Side-chain edits in a minibinder against a phage tail assembly chaperone

The target was a phage tail assembly chaperone from Bacillota, possibly a single domain of it.

Target sequence: MSDLNKEDVLAFEGDLLQGLLQAGEDAQSETVSITIQRKGKTYFAFRIRPLTEQEYNEAAEKATTYERNRQLGVRIPQSRDDALFRSLLIYKATVDEDRQKLWNNKAAWQHFNVLSGPDLIDRVLLPGEKLAVVGKIDELSGYGTDLEETAKNSSRPEDGQPSSTTSSSESA

Starting binder sequence: QERYFYFFNYYFYDLMKLFRRLKRNMSESEALEKLREAIETIKDPDFRRELERFLEYFERRSQ

Co-folded model of the target and the binder:
Amino acid sequence: MSDLNKEDVLAFEGDLLQGLLQAGEDAQSETVSITIQRKGKTYFAFRIRPLTEQEYNEAAEKATTYERNRQLGVRIPQSRDDALFRSLLIYKATVDEDRQKLWNNKAAWQHFNVLSGPDLIDRVLLPGEKLAVVGKIDELSGYGTDLEETAKNSSRPEDGQPSSTTSSSESA
Amino acid sequence: QERYFYFFNYYFYDLMKLFRRLKRNMSESEALEKLREAIETIKDPDFRRELERFLEYFERRSQ
């Protein structure tokens, strides 16, 4: 029996528009709750949402040091502050209600002597926790999604085998 | 691996805009050389190396 229902739901003329609109709305509304626990003690929780490519780019640009190349008339990126970059991603991905209560909490800023939500994040979350949260943000934002091509004449798509253990220790 | 790829996309996109601007006034090979020269000005050696790797990947794909 064929899998016509998947194509019927997404591929027909009128429902193409509906599928397009629904994809856009879902990309903005899905959330995941993150709970911060250490040694059996729960401290707090917050919700994250997917980020757009523009939001990733904004965080990257704000964390990047540039120098102008006068010969070429442009600025050239020189380095990225990865700790700041991760804190910016967490700040942006936190749903607005939770961001105001946690990362923009002025009493917390005064307590830790910081002046911004991203700085508070850096003071409150452990480096490994930040890395894990960013991993969840990336997952929620669709990174690592395996998009399959439908092919009538071919067998099952082969899942990519890791050809080697990646040497990654960096976050996204 | 994937985190490095996201890194490349954010910065290589800006460099590709530079490349397209350079191509308005010079050949593709001259523009690629200018792009490579710009990457060589990067002071952070790890950051420079990652962009160099992506430039090599791009050059292989565009041939």

All structures and binding effects described here were predicted by computation, not measured in experiments.

The first mutant carried p.Asp14Glu in helix 1 of the binder, where the aspartate had grazed target Tyr66. Predicted binding improved, and this mutant became the parent, the design on which further edits were made. Glu14 had no steady contact, while binder Leu22 gained packing on target Leu72 and binder Arg21 and Lys43 lost polar interactions. These changes did not readily explain the gain.

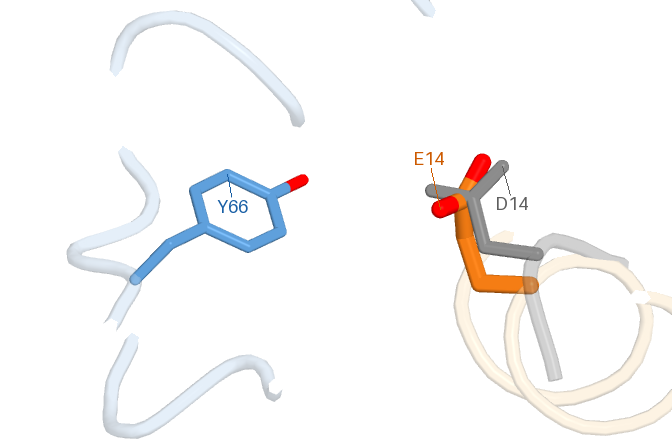
The p.Asp14Glu edit beside target Tyr66, with the old side chain in gray, the new one in orange and target residues in blue. Here and below, any dashes link polar atoms that lie close in one sampled model; the discussion ignores those that don't recur across predictions.

The edit p.Asp44Ala trimmed a loop aspartate that lay against target Ser79. Computed binding went down, and the parent was retained. Alanine still touched Ser79, so the carboxylate may have mattered for another reason, such as stabilizing the start of helix 3.

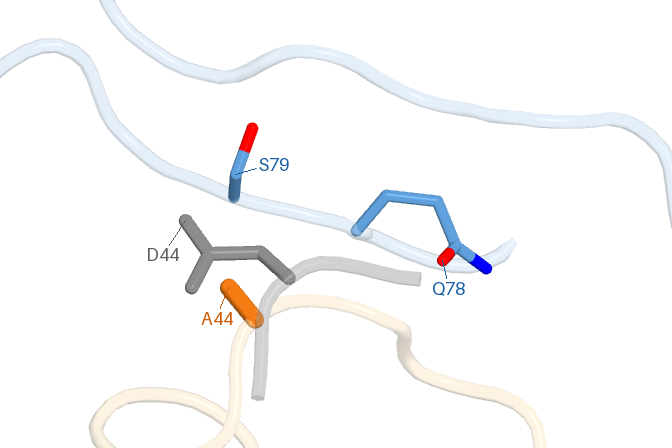
The p.Asp44Ala edit near target Gln78 and Ser79.

In helix 1, p.Tyr11Phe removed the hydroxyl from a residue that hydrogen-bonded to target Thr64 and packed against Thr64, Pro77 and Arg80. Predicted affinity decreased sharply, and the edit was dropped. No reliable binding arrangement emerged, suggesting that the hydrogen bond helped position the ring.

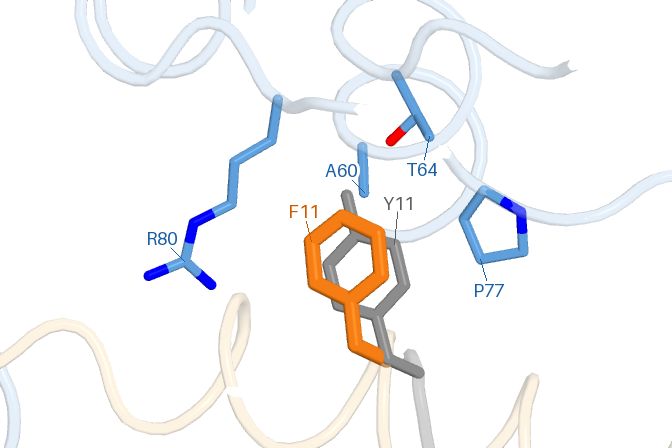
The p.Tyr11Phe edit among target Ala60, Thr64, Pro77 and Arg80.

Further along that helix, p.Leu22Ile altered a side chain resting on target Leu72. The result was a predicted gain, which was carried forward. Isoleucine kept this hydrophobic contact, while binder Tyr11 lost its packing on target Thr64. The different branching may have fitted better, although the contacts showed no clear cause.

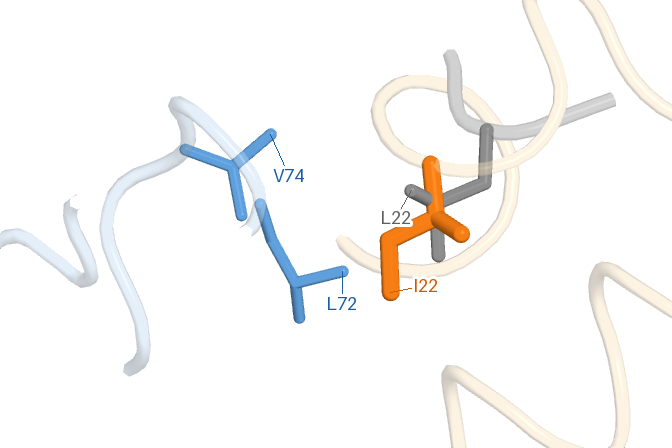
The p.Leu22Ile edit by target Leu72 and Val74, with the old binder laid onto the new pose.

The next mutant combined p.Ala38Ser in helix 2 with p.Phe47His in helix 3. The alanine had touched target Ile76, and the phenylalanine had covered target Pro77, Gln78 and Ser79. Predicted binding was greatly reduced, and neither edit was kept. The binder could not be placed with confidence. Added polarity at these packing sites was a plausible cause, but the two effects could not be separated.

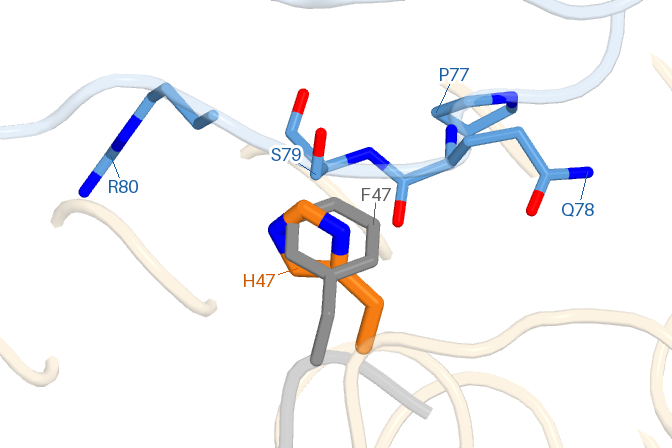
The p.Phe47His edit against target Pro77 to Arg80.

Another pair, p.Ala38Gly and p.Ile42Gln, changed the same alanine beside target Ile76 and a loop isoleucine contacting target Ile76 and Gln78. A large predicted loss left the parent in place. The modelled complex was uncertain, perhaps because too little hydrophobic surface remained to cover Ile76.

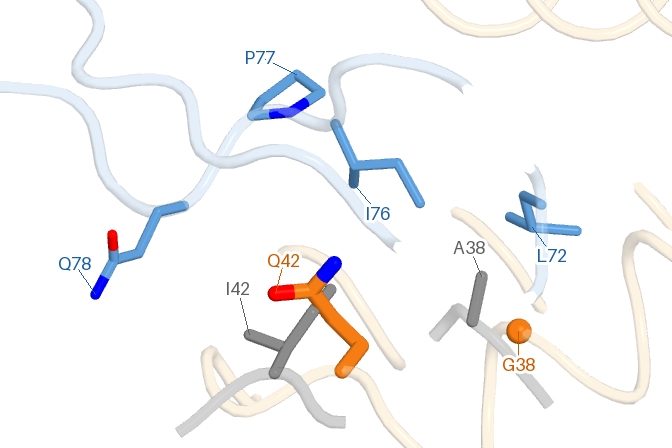
The p.Ile42Gln and p.Ala38Gly edits near target Leu72, Ile76, Pro77 and Gln78.

With p.Tyr10Phe, a helix 1 ring lying on target Ala60 lost its hydroxyl. Predicted affinity decreased, so the tyrosine stayed. Phenylalanine still met Ala60 and also reached target Arg80, leaving the decline unexplained by the contacts.

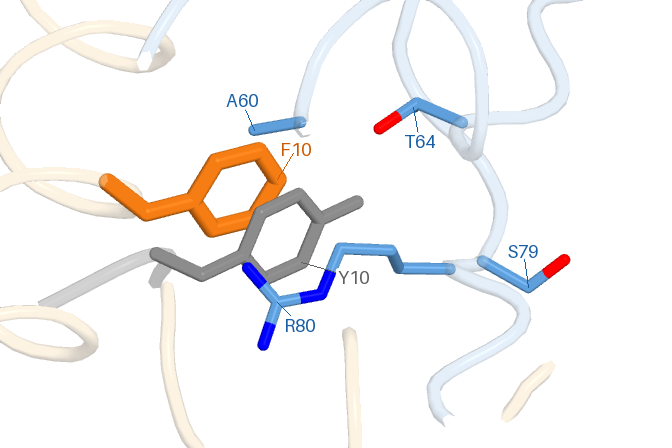
The p.Tyr10Phe edit with target Ala60, Thr64, Ser79 and Arg80.

The edit p.Tyr6Ser shortened a helix 1 residue that only brushed target Tyr143. Computed binding went down, and the mutant was set aside. In a shifted pose, Ser6 touched target Tyr56 and hydrogen-bonded to target Asp138 through both backbone and side chain, while binder Asp44 met target Ser79. The new hydrogen bonds may not have repaid the cost of displacing water.

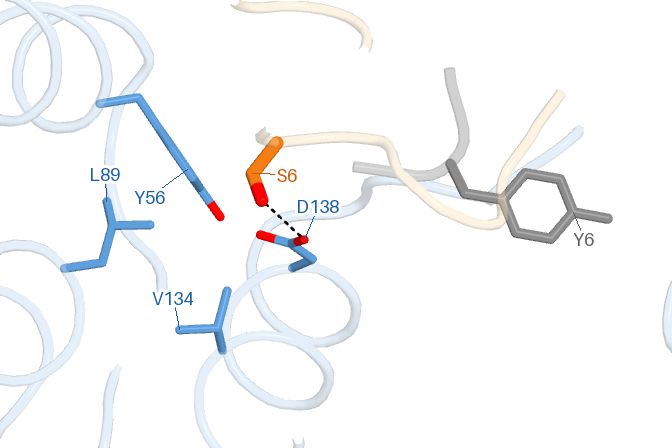
The p.Tyr6Ser edit near target Tyr56, Leu89, Val134 and Asp138, with the old binder laid onto the new pose.

Binder Phe8, in helix 1, had no stable partner on the target, and p.Phe8Tyr added a hydroxyl to it. Predicted binding was essentially unchanged, and the parent stood. Tyrosine also lacked a steady contact, so either aromatic ring appeared acceptable.

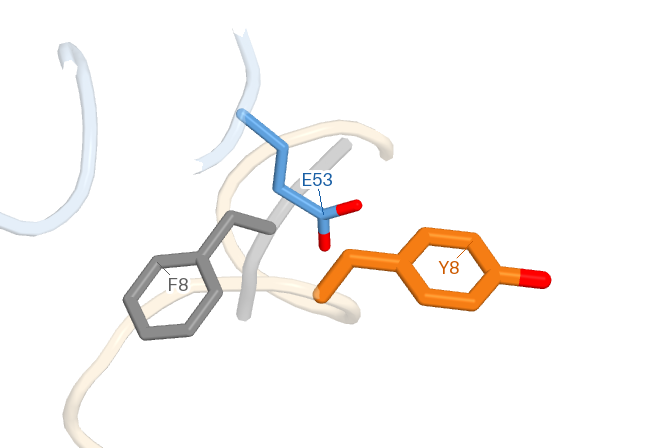
The p.Phe8Tyr edit and target Glu53, with the old binder laid onto the new pose.

At the same noncontacting position, p.Phe8Asp introduced a short, charged side chain. Computed binding went down steeply, and the edit was rejected. No dependable pose was found. The ring may have supported the binder's own structure, whereas aspartate is costly to bury and poorly suited to the middle of a helix.

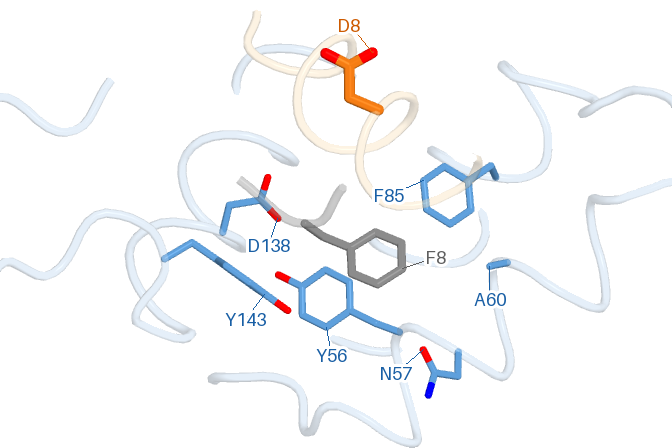
The p.Phe8Asp mutant laid onto the earlier pose, near target Tyr56, Asn57, Phe85 and Asp138.

The edit p.Ala38Gly was then made alone, removing the methyl group that touched target Ile76. Predicted affinity hardly moved, and alanine was retained. Glycine only skimmed target Leu72 and Ile76, and binder Arg21 lost contact with target Val74. This tolerance pointed to p.Ile42Gln, alone or in combination, as the source of the earlier pair's loss.

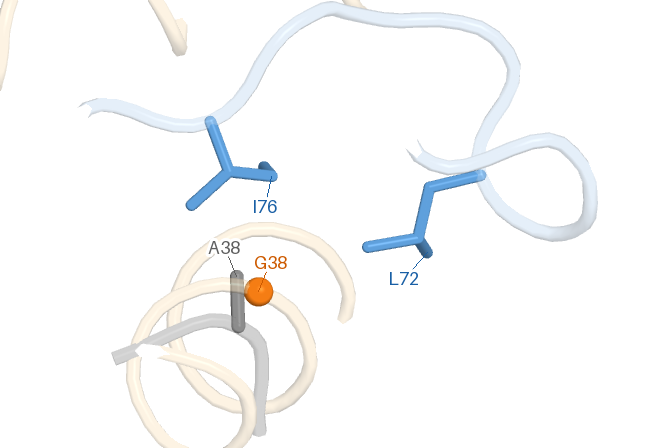
The p.Ala38Gly edit beside target Leu72 and Ile76.

Next, p.Ile42Arg replaced the loop residue lying on target Ile76 and Gln78, and p.Leu51His replaced a helix 3 residue in light contact with target Pro77. The predicted loss was large, and both were discarded. The binder had no well-defined placement, possibly because charged or polar groups suited the nonpolar Ile76 and Pro77 poorly. Neither edit could be blamed individually.

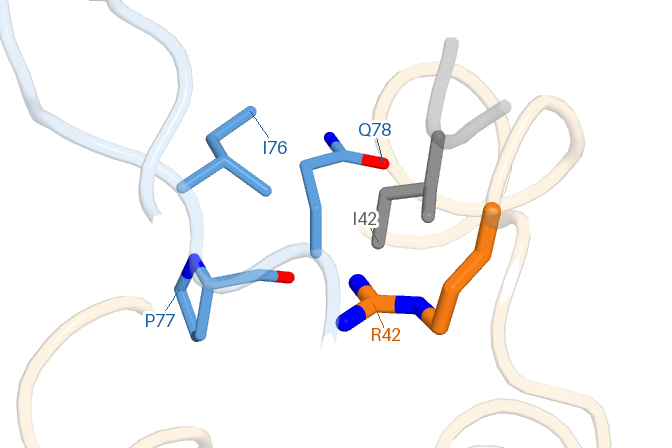
The p.Ile42Arg edit near target Ile76, Pro77 and Gln78.

The single edit p.Phe47Trp enlarged the ring covering target Pro77, Gln78 and Ser79. Predicted binding was strongly reduced, so phenylalanine remained. Tryptophan reached the same residues, but the binder moved, suggesting that the larger ring could not fit without disturbing the wider interface.

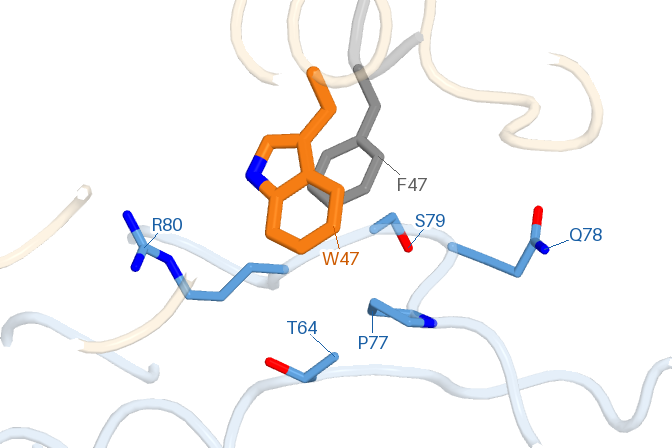
The p.Phe47Trp edit with target Thr64 and Pro77 to Arg80.

In helix 1, p.Leu18Phe put an aromatic ring in place of a leucine nestled against target Val74 and Ile76. Predicted affinity decreased markedly, and the edit was not adopted. Phe18 kept only Val74 as the pose shifted. Binder Arg3 reached target Tyr143, and binder Leu15 gained contact with Val74 while binder Arg21 lost it. Shape probably mattered here as well as hydrophobicity.

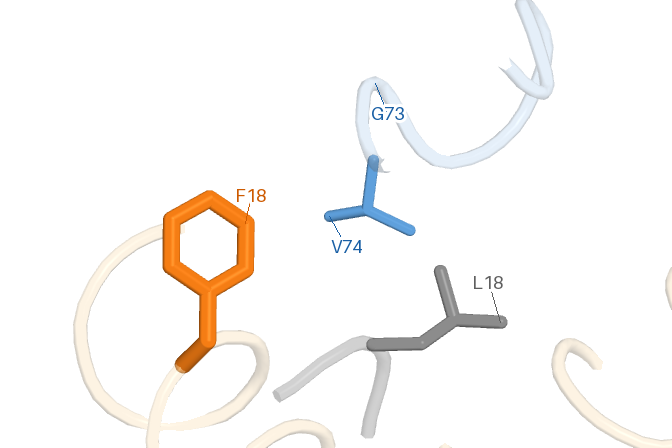
The p.Leu18Phe edit by target Gly73 and Val74, with the old binder laid onto the new pose.

The edits p.Phe8Arg and p.Phe47Asp exchanged two rings for charges, the first without a steady partner and the second lying across target Pro77 to Ser79. Computed binding fell far below that of the parent, which was kept. No credible complex was obtained. This was consistent with a need for nonpolar rings at both sites, without isolating either.

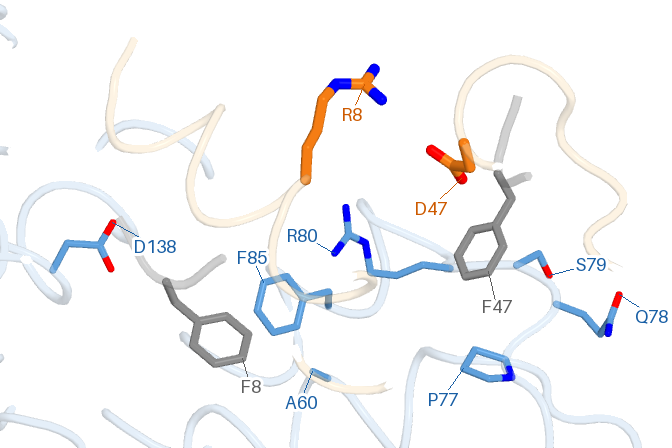
The p.Phe47Asp and p.Phe8Arg edits with target Pro77 to Arg80, Phe85 and Asp138.

Within helix 3, p.Phe47Trp was paired with p.Leu51Ile, changing the ring over target Pro77 to Ser79 and the leucine at the edge of Pro77. A large predicted loss ruled out the pair. The pose was unresolved, and isoleucine evidently did not rescue the tryptophan edit, which had already been unfavorable alone.

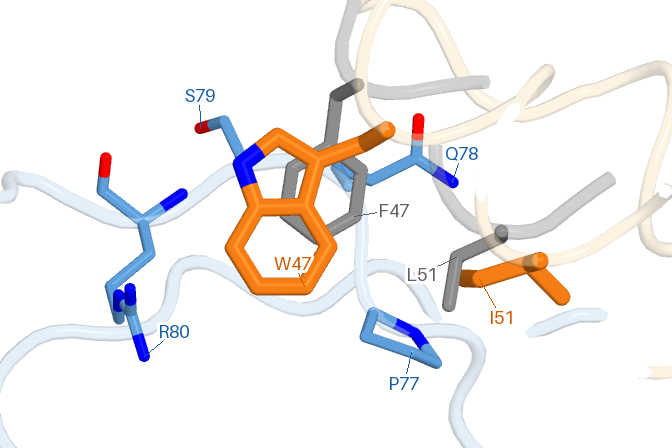
The p.Phe47Trp and p.Leu51Ile edits against target Pro77 to Arg80.

At the end of helix 2, p.Thr41Lys replaced a threonine that scarcely reached target Gln78. Predicted affinity increased, making this mutant the parent. Lysine formed no lasting contact, but the binder shifted and its Asp44 settled against target Ser79. The benefit was probably indirect.

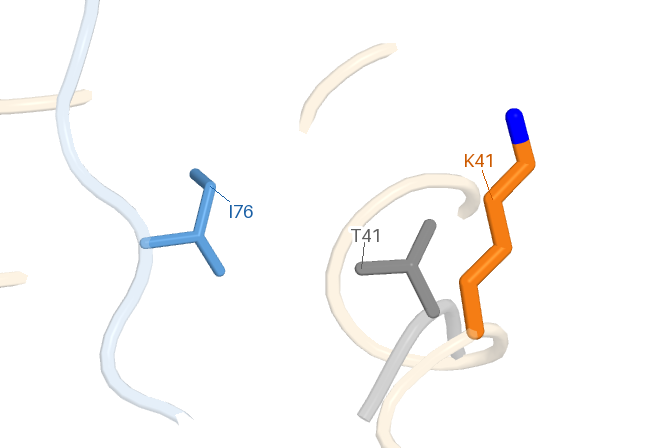
The p.Thr41Lys edit near target Ile76.

The adjacent edits p.Tyr6Pro and p.Phe7Leu lay near the start of helix 1. In this parent, Tyr6 packed against target Tyr56 and Phe85 and hydrogen-bonded to target Asp138, while Phe7 contacted target Arg80 and Phe85. Computed binding went up, and both edits were carried forward. In the shifted pose, Pro6 lay on target Tyr56 and Tyr143, Leu7 kept the partners of Phe7, and binder Tyr4 took up packing on Phe85 and a hydrogen bond to Asp138. Proline is often tolerated in a helix's first turn and may have helped reseat this end, though neither edit was tested alone.

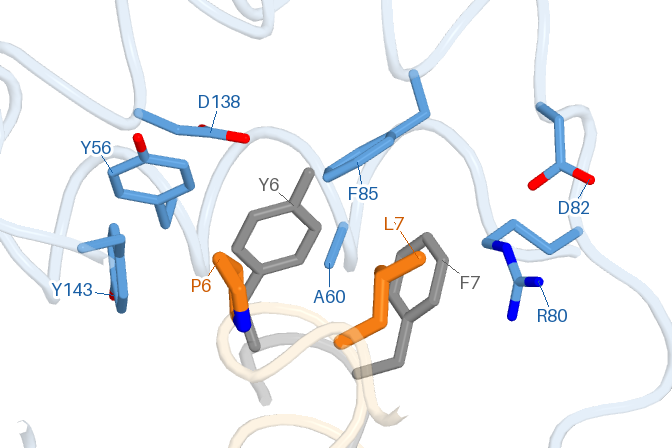
The p.Tyr6Pro and p.Phe7Leu edits among target Tyr56, Arg80, Phe85, Asp138 and Tyr143.

The edit p.Tyr10Phe was repeated on this parent, where the tyrosine contacted target Asn57, Ala60 and Glu61 and hydrogen-bonded to target Tyr66. Predicted binding was about the same, and the edit was not kept. The ring packing survived and binder Glu14 now bonded to Tyr66, although binder Arg21 lost its hydrogen bond to the target Gly73 backbone and binder Asp44 left target Ser79. Compensation by Glu14 might explain why the hydroxyl mattered less than before.

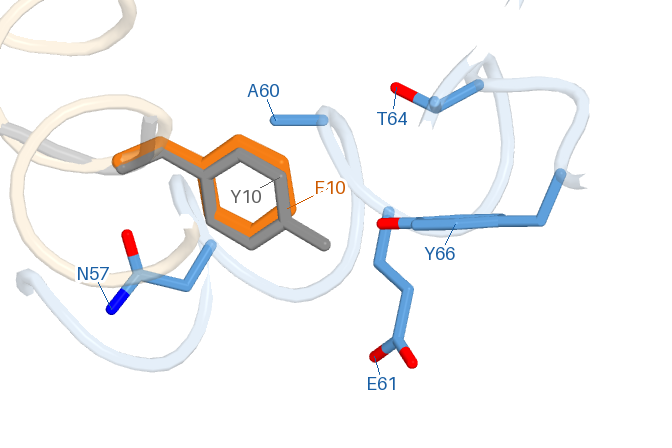
The p.Tyr10Phe edit with target Asn57, Ala60, Glu61, Thr64 and Tyr66.

The best design therefore carried p.Tyr6Pro, p.Phe7Leu, p.Asp14Glu, p.Leu22Ile and p.Thr41Lys. Its interface was modelled with confidence, and its predicted binding was greatly improved over the start.

Final binder sequence: QERYFPLFNYYFYELMKLFRRIKRNMSESEALEKLREAIEKIKDPDFRRELERFLEYFERRSQ

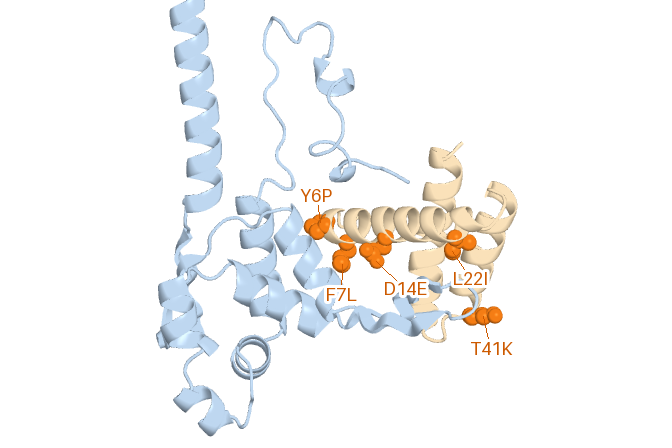
The final complex, with the target in pale blue, the binder in pale orange and side chains differing from the start as orange spheres.

Overall, the predictions favored closely fitting nonpolar side chains along target Leu72 to Arg80. On the binder, these were isoleucine at 22 against Leu72 and Val74, leucine at 18 against Val74, a small residue at 38 beside Ile76, isoleucine at 42 against Gln78 and phenylalanine at 47 over Pro77 to Arg80. They also favored binder Tyr11, with its hydrogen bond to target Thr64, and aspartate at 44. Binder Glu50 formed a salt bridge with target Arg80, but was never varied.

At the start of helix 1, the predictions favored binder Pro6 and Leu7 together against target Tyr56, Phe85 and Tyr143, with binder Tyr4 bonding to target Asp138. Tyrosine was the safer choice at 10, as was an aromatic ring at 8 despite its lack of target contact. The chief changes to avoid were removing the Tyr11 hydroxyl, adding bulk at 18 or 47, placing aspartate at 8, and making paired edits that brought polar or charged groups to 42 or 47.